Biochemist: The target is a bacterial monooxygenase, possibly just one domain of it: MTAGPSSFDAVGPVLETGEVGRAIAEAIQKRHAGAQVLDRGAYLRVFVPGRCVVRTADVEELLGRPLDLPGDLERVMPSFKGTLTIDPRGDEIVWAFRERR

The starting nanobody, numbered sequentially like the target, is: QVQLQESGGGLVQAGGSLRLSCAASGTLSSDSDMGWYRQAPGKEREFVATIYYNGSILYADSVKGRFTISRDNAKNTVYLQMNSLKPEDTAVYYCAVELFGIDYTMYWGQGTQVTVSS

Predicted complex (target, then binder):
Amino acid sequence: MTAGPSSFDAVGPVLETGEVGRAIAEAIQKRHAGAQVLDRGAYLRVFVPGRCVVRTADVEELLGRPLDLPGDLERVMPSFKGTLTIDPRGDEIVWAFRERR
Amino acid sequence: QVQLQESGGGLVQAGGSLRLSCAASGTLSSDSDMGWYRQAPGKEREFVATIYYNGSILYADSVKGRFTISRDNAKNTVYLQMNSLKPEDTAVYYCAVELFGIDYTMYWGQGTQVTVSS
């Protein structure tokens, strides 16, 4: 038996179940064909192979209201895999393994 | 494969305390989340608490402030300190482990009965 080839490089958030968490998970799923969302009851575990990117505007469209980053994300994201980056303008949220420079 | 061994359940009066333990054996990496769920008769299994691999913790609202989860990574053991117990806390409590990078299946213990009498 062999593990799947991408299982060790998946990244993404753990999101508390609720309006904001589900909107983020849905926005990720719409953007990433390889996304997995595992419902653990009180939280959603979201995995995307390699790099997980979500646009703030896409989440806001699903919510019908603005997000205040990073605070709104931190309130619903108890954990994540990878390195979290939010661009300086707050337009994109990225979970990825950091590349060295 | 992960095997989970729970202990610490029992009968306790309302307002009392219990401490549950769950030792994980087998192939367990540092990239694991460990937690507790419970199931009362006639109800679906519900989340109680998880401690994530990065040390962050999530509690169900119904137990927040009364229950404390912790883990000892050297022993691959997760604990649940349950204080101020209420009759509605009566349930079978299940230890759960989720491993990153191999599969996304939760591994479950056999459960330990907690009964809180009024």

Structural biologist: Every structure and binding outcome here is a computed prediction, with no experiment behind it.

Biochemist: How would L58V change the nanobody's engagement with the target?

Structural biologist: It is predicted to weaken engagement greatly. L58, in CDR2, rests against the target's E16 and Y43, and with valine no reliable complex emerges. Shortening it may remove support that this particular design needs.

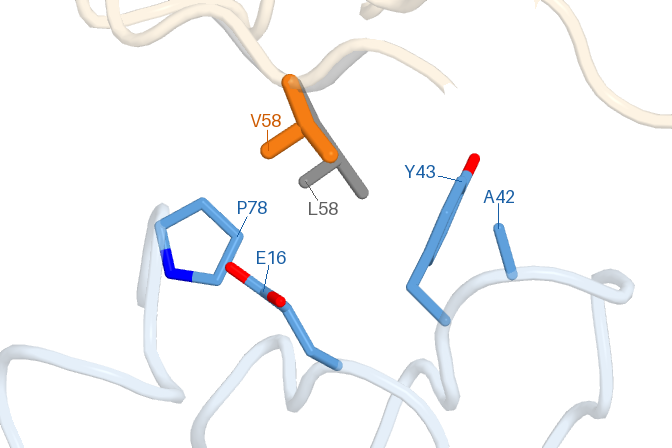
L58V overlaid on the earlier pose near target E16, A42, Y43 and P78, with the old side chain gray, the new one orange and target residues blue. Only one of the repeated predictions is pictured each time, with dashes for its possible hydrogen bonds; some don't hold up in repeat predictions, and the text doesn't count them.

Biochemist: Is binding preserved, improved or reduced following Y52F?

Structural biologist: Improved, in the prediction. This CDR2 ring keeps its contacts with the target's V14, Y43, P78 and S79, while the binder's N54 gains a hydrogen bond to the target's P78 backbone. That largely nonpolar patch probably has little use for a hydroxyl. This becomes the parent sequence, the best design so far and the base for further edits.

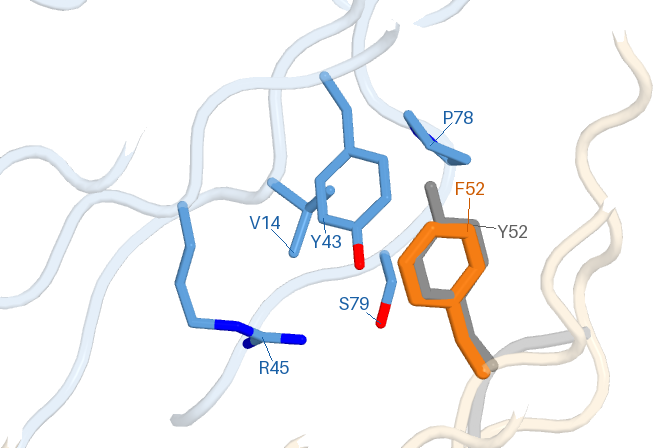
Y52F among target V14, Y43, R45, P78 and S79.

Biochemist: In what direction would F52S/L58I move binding?

Structural biologist: Sharply downward, as modelled, with no dependable pose. Serine likely leaves the ring's patch uncovered, though isoleucine could also disturb the fit that L58 has with the target's E16, A42 and Y43.

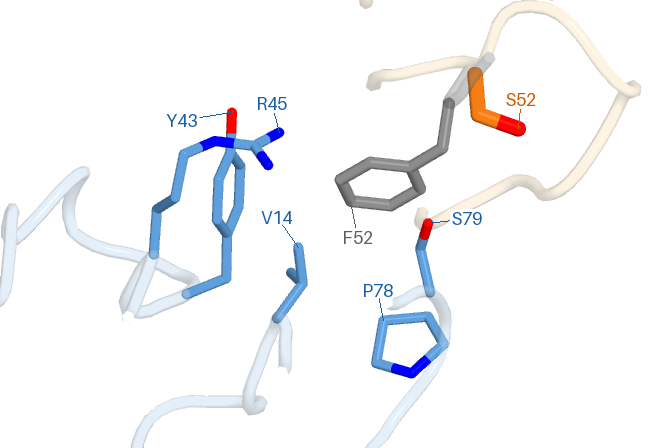
F52S overlaid on the earlier pose near target V14, Y43, P78 and S79.

Biochemist: Is the I102V mutant a stronger or weaker binder than the parent sequence?

Structural biologist: Neither; it is predicted to be about on par. I102, in CDR3, only grazes the target's S7, and valine makes no lasting contact, so the lost methyl group seems to matter little. We keep isoleucine.

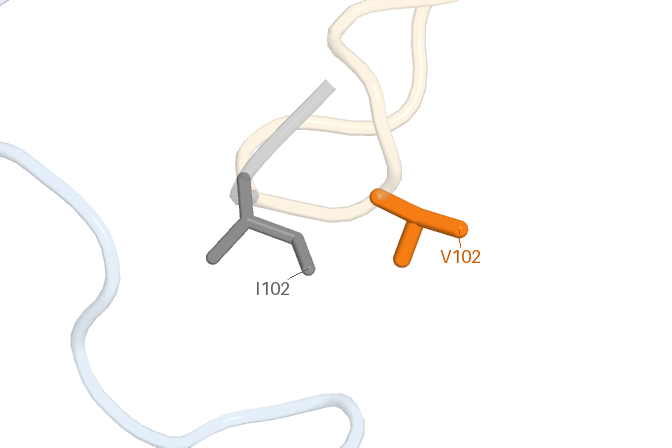
I102V, with the old binder overlaid on the new pose and no target residue close enough to draw.

Biochemist: What would L58Y/Y104F do to engagement?

Structural biologist: It weakens predicted engagement. Y58 hydrogen-bonds to the target's E16 and reaches P78 but leaves Y43, while F104 in CDR3 touches the target's F47 as well as L38. However, the binder's N54 and S56 lose contacts with that proline. The bulkier residue at 58 may unsettle CDR2, but neither edit is tested alone.

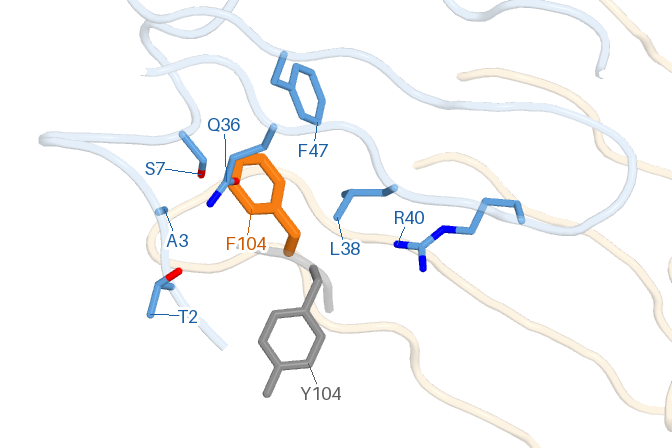
Y104F near target L38, R40 and F47.

Biochemist: Does E98D/M106D preserve, improve or reduce binding?

Structural biologist: It improves predicted binding and becomes the parent sequence. Both positions are in CDR3. D98 keeps a salt bridge to the target's R40 but loses R45, while D106 replaces methionine's contact with R40 by another salt bridge. The binder's T50, N54 and F100 also gain contacts with the target's Y43, S79 and F8, respectively. More negative charge plausibly suits the arginine, though the edits share the credit.

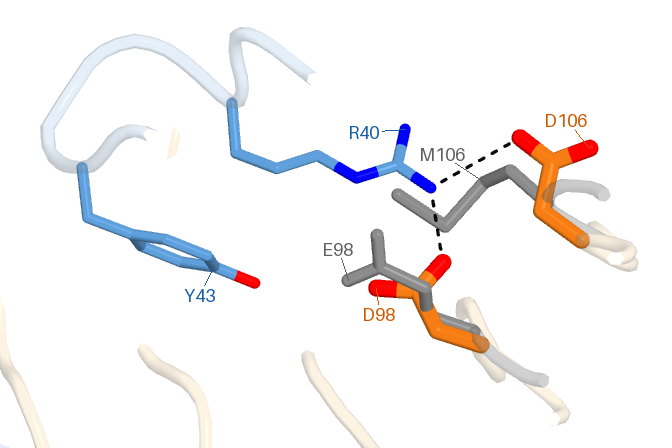
E98D/M106D near target R40 and Y43, with the old binder overlaid on the new pose.

Biochemist: Which way would L58V/D98E move binding?

Structural biologist: Upward, by prediction, and we carry both forward. The longer glutamate again bridges the target's R40 and R45, and V58 contacts its A42, Y43 and P78, giving up E16. The binder's D31 trades its salt bridge with target K81 for a backbone hydrogen bond. Valine fared badly earlier, but F52 and D106 are now present, so its effect evidently depends on the surrounding sequence.

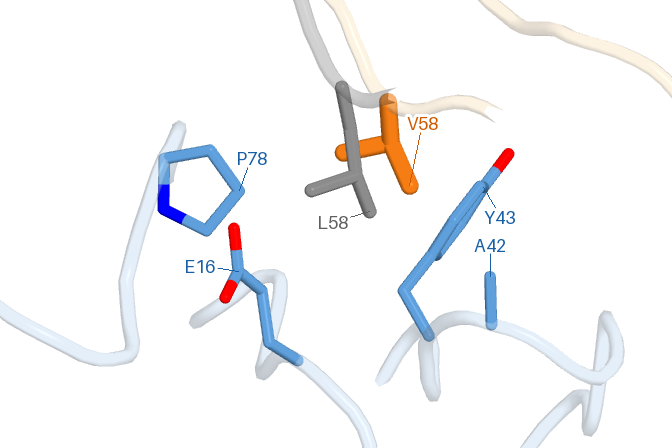
L58V beside target E16, A42, Y43 and P78.

Biochemist: Is Y59T/F100Q stronger or weaker than the parent sequence?

Structural biologist: Weaker, as computed, and the pose shifts. In CDR2, position 59 loses only a faint touch on the target's A42. In CDR3, Q100 meets the same target residues as phenylalanine: R45, F47 and K81. A ring may suit that aromatic neighbour and those long side chains better than an amide, although T59 could contribute.

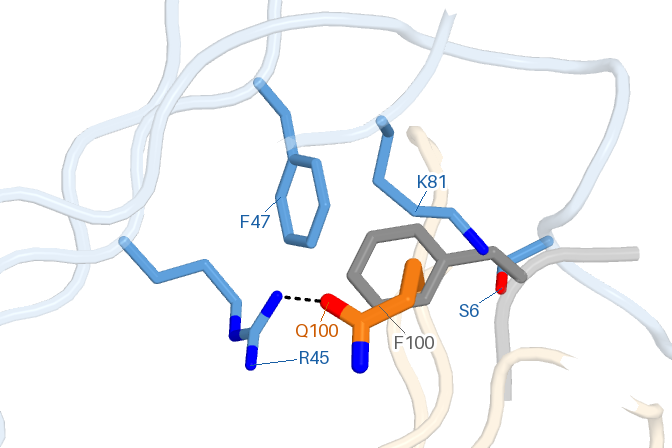
F100Q near target S6, R45, F47 and K81.

Biochemist: How would F52D/D103T affect engagement?

Structural biologist: The prediction is much weaker engagement, without a credible pose. D103, in CDR3, has no stable target contact in this parent sequence. My suspicion falls on F52D, which would put a charge against the target's V14, Y43 and P78, but the pair cannot prove that.

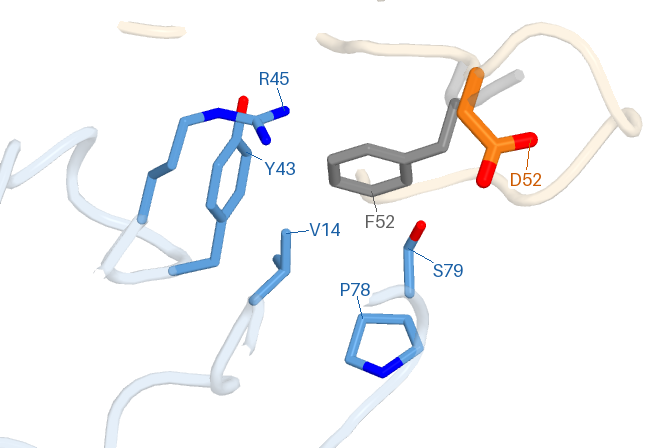
F52D overlaid on the earlier pose near target V14, Y43, P78 and S79.

Biochemist: Is binding preserved, improved or reduced with Y53W/S56N?

Structural biologist: Reduced, in the model. Both CDR2 residues keep their hydrogen bonds to the target backbone, 53 to F80 and 56 to P78. W53 adds one to the target's S79 but leaves K81, and the framework's Y37 loses contact with target R40. Larger side chains may fit this loop poorly, despite the extra bond.

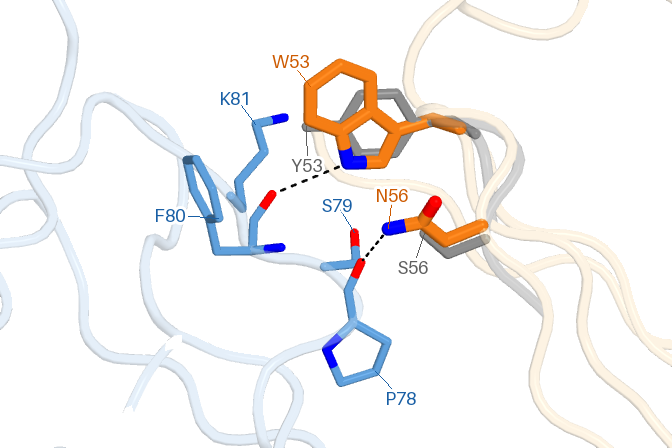
Y53W/S56N along target P78, S79, F80 and K81.

Biochemist: Where would D103E/Y104W take binding?

Structural biologist: Downward, according to the prediction. E103 merely brushes the target's P5 and S6. W104 keeps the target's L38 and F47 and reaches R45, but lacks the hydrogen bond Y104 makes to R40. The larger ring may not repay that loss, though E103 could share the blame.

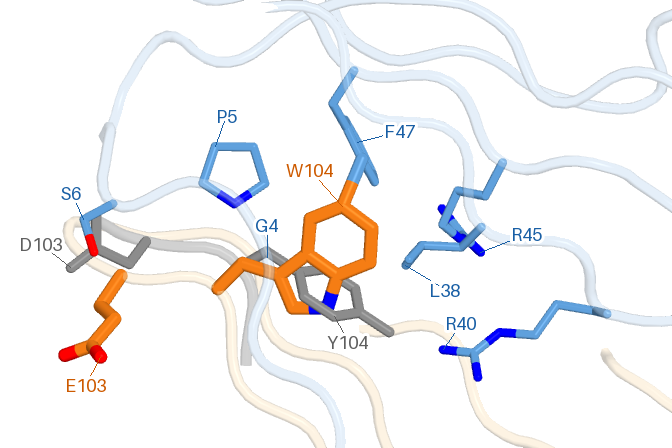
D103E/Y104W near target P5, S6, L38, R40, R45 and F47.

Biochemist: Is Y53I/I102G a stronger or weaker binder?

Structural biologist: Stronger, as predicted, and it becomes the parent sequence. I53 gives up the hydrogen bond to the target's F80 backbone and only skims K81. G102 swaps isoleucine's contact with target F8 for light touches on F8, D9 and A10. Meanwhile the binder's D31 regains its salt bridge to K81. Less bulk may let the loops settle, but the contacts don't fully explain the gain.

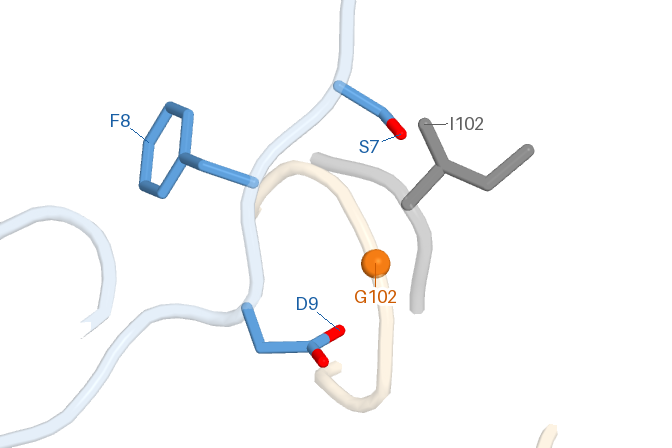
I102G beside target S7, F8 and D9.

Biochemist: How would D103N/Y104S change engagement?

Structural biologist: It greatly weakens modelled engagement. In the current parent sequence, D103 lies against the target's S7 and hydrogen-bonds to its F8 backbone; asparagine does neither. S104 retains only a trace of contact with target L38, losing F47 and the bond to R40. Two neighbouring CDR3 footholds go together, which probably explains the drop.

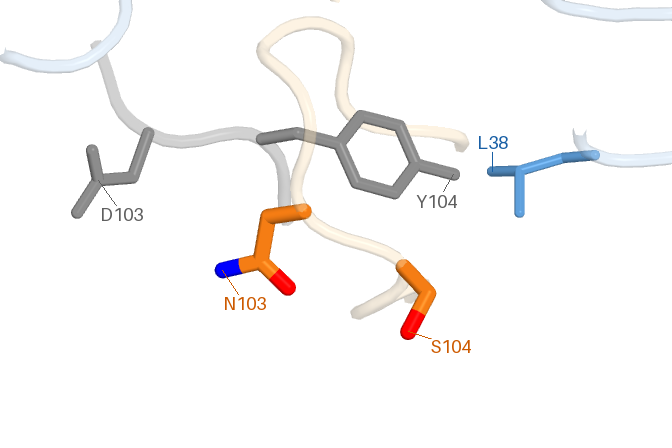
D103N/Y104S near target L38, with the old binder overlaid on the new pose.

Biochemist: Would D33T/S56G preserve, improve or reduce binding?

Structural biologist: Predicted binding is heavily reduced. D33, in CDR1, forms salt bridges with the target's R45 and K81, whereas neutral threonine offers just a hydrogen bond to R45. G56 loses serine's bond to the target's P78 backbone. Either loss could be costly.

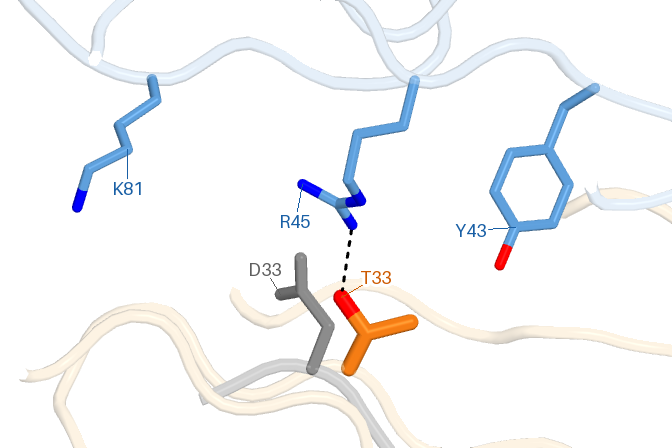
D33T near target Y43, R45 and K81.

Biochemist: In what direction would E98D/D103E move binding?

Structural biologist: Steeply downward, in the prediction, with no trustworthy pose. Both charges survive, but their reach changes: D98 may fall short of the target's R45, and E103 may no longer fit against its S7 and F8. Aspartate at 98 was part of an earlier gain, so it cannot be called harmful in every setting.

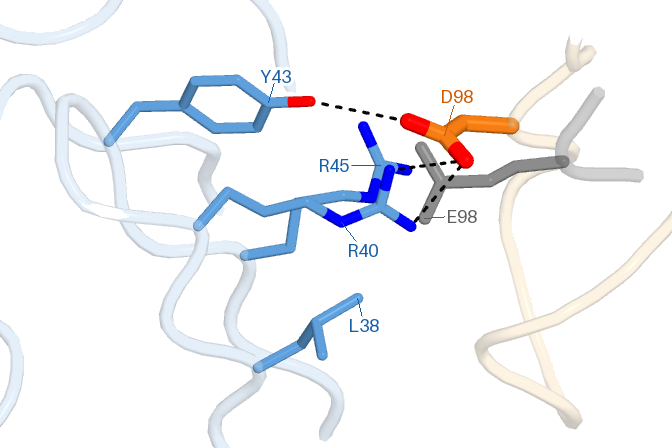
E98D near target L38, R40, Y43 and R45.

Biochemist: Is S56H stronger or weaker than the parent sequence?

Structural biologist: It is expected to be weaker. Histidine keeps both the contact with the target's P78 and the bond to its backbone. Elsewhere, the binder's D31 loses target K81 and the binder's F47 loses target R40, though E98 and V58 gain contacts. The larger side chain may nudge the whole nanobody.

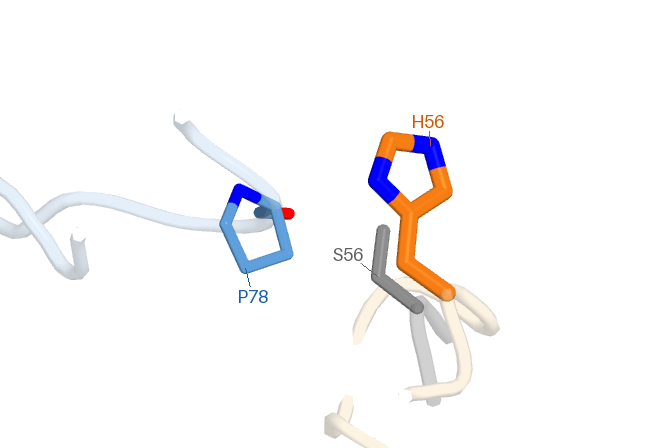
S56H beside target P78.

Biochemist: What would F52S/D103S do to engagement?

Structural biologist: It is predicted to weaken engagement severely, leaving no convincing complex. The edits remove the ring covering the target's V14, Y43, P78 and S79, and the carboxylate near its S7 and F8. Every mutant without an aromatic residue at 52 loses its pose, although each carries a second edit.

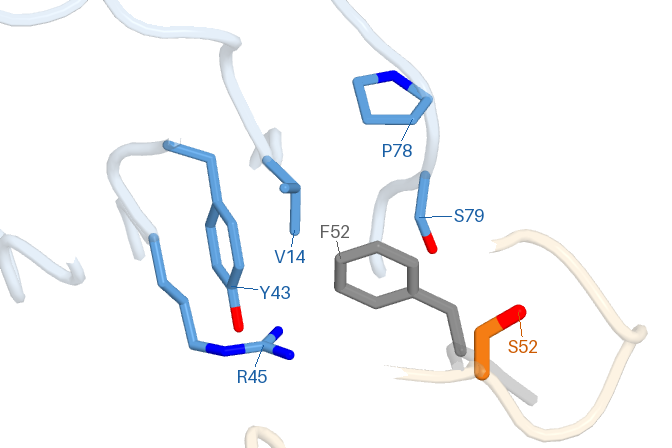
F52S overlaid on the earlier pose near target V14, Y43, R45, P78 and S79.

Biochemist: Is binding preserved, improved or reduced following E98K?

Structural biologist: Greatly reduced, as computed, and no pose is well supported. E98 pairs with the target's R40 and R45, so lysine presumably turns attraction into repulsion. Here a single edit is responsible.

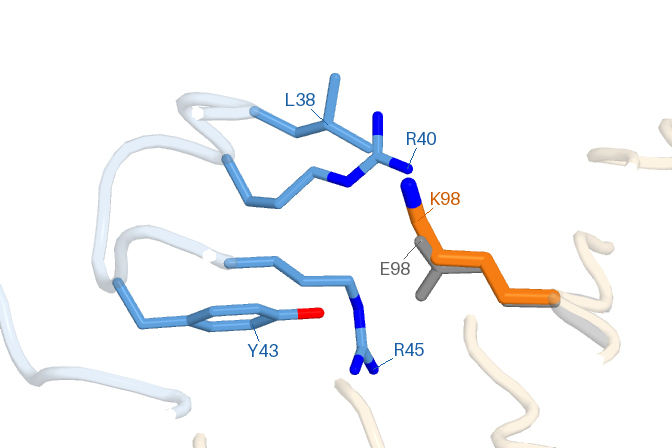
E98K overlaid on the earlier pose near target L38, R40, Y43 and R45.

Biochemist: Which design comes out best overall?

Structural biologist: The one carrying Y52F/Y53I/L58V/I102G/M106D, with a confidently modelled interface and far better predicted binding than the start: QVQLQESGGGLVQAGGSLRLSCAASGTLSSDSDMGWYRQAPGKEREFVATIFINGSIVYADSVKGRFTISRDNAKNTVYLQMNSLKPEDTAVYYCAVELFGGDYTDYWGQGTQVTVSS

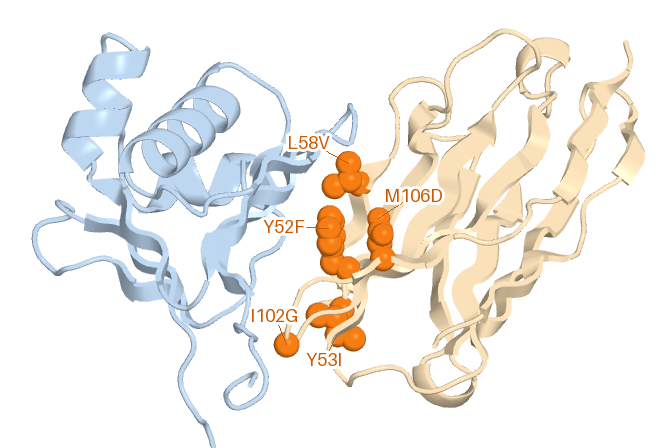
The final complex, with the target pale blue, the binder pale orange and side chains that differ from the start as orange spheres.

Biochemist: What does this target want from a binder?

Structural biologist: The predictions favor acidic side chains facing its R40, R45 and K81, supplied by the binder's D31, D33 and E98, with glutamate spanning both arginines. D106 arrives with a gain, but its salt bridge is not among the final contacts.

They also favor aromatic binder residues: phenylalanine at 52 over the target's V14, Y43 and P78, F100 against its R45 and K81, and Y104 on its L38 and F47, with a hydrogen bond to R40. The framework's Y37 and F47 add support at that arginine.

Around these, the binder's N54 and small S56 bond to the target's P78 backbone, T50 to its Y43, and D103 to its F8 backbone. The compact V58 and G102, along with I53, suit this design, though their separate contributions are unresolved.

The predictions argue most directly against positive charge at 98 and histidine at 56. Paired edits also warn against small polar replacements for the rings at 52, 100 and 104, against neutralizing D33 or D103, and against bulkier rings at 53, 58 and 104, even where they add a contact.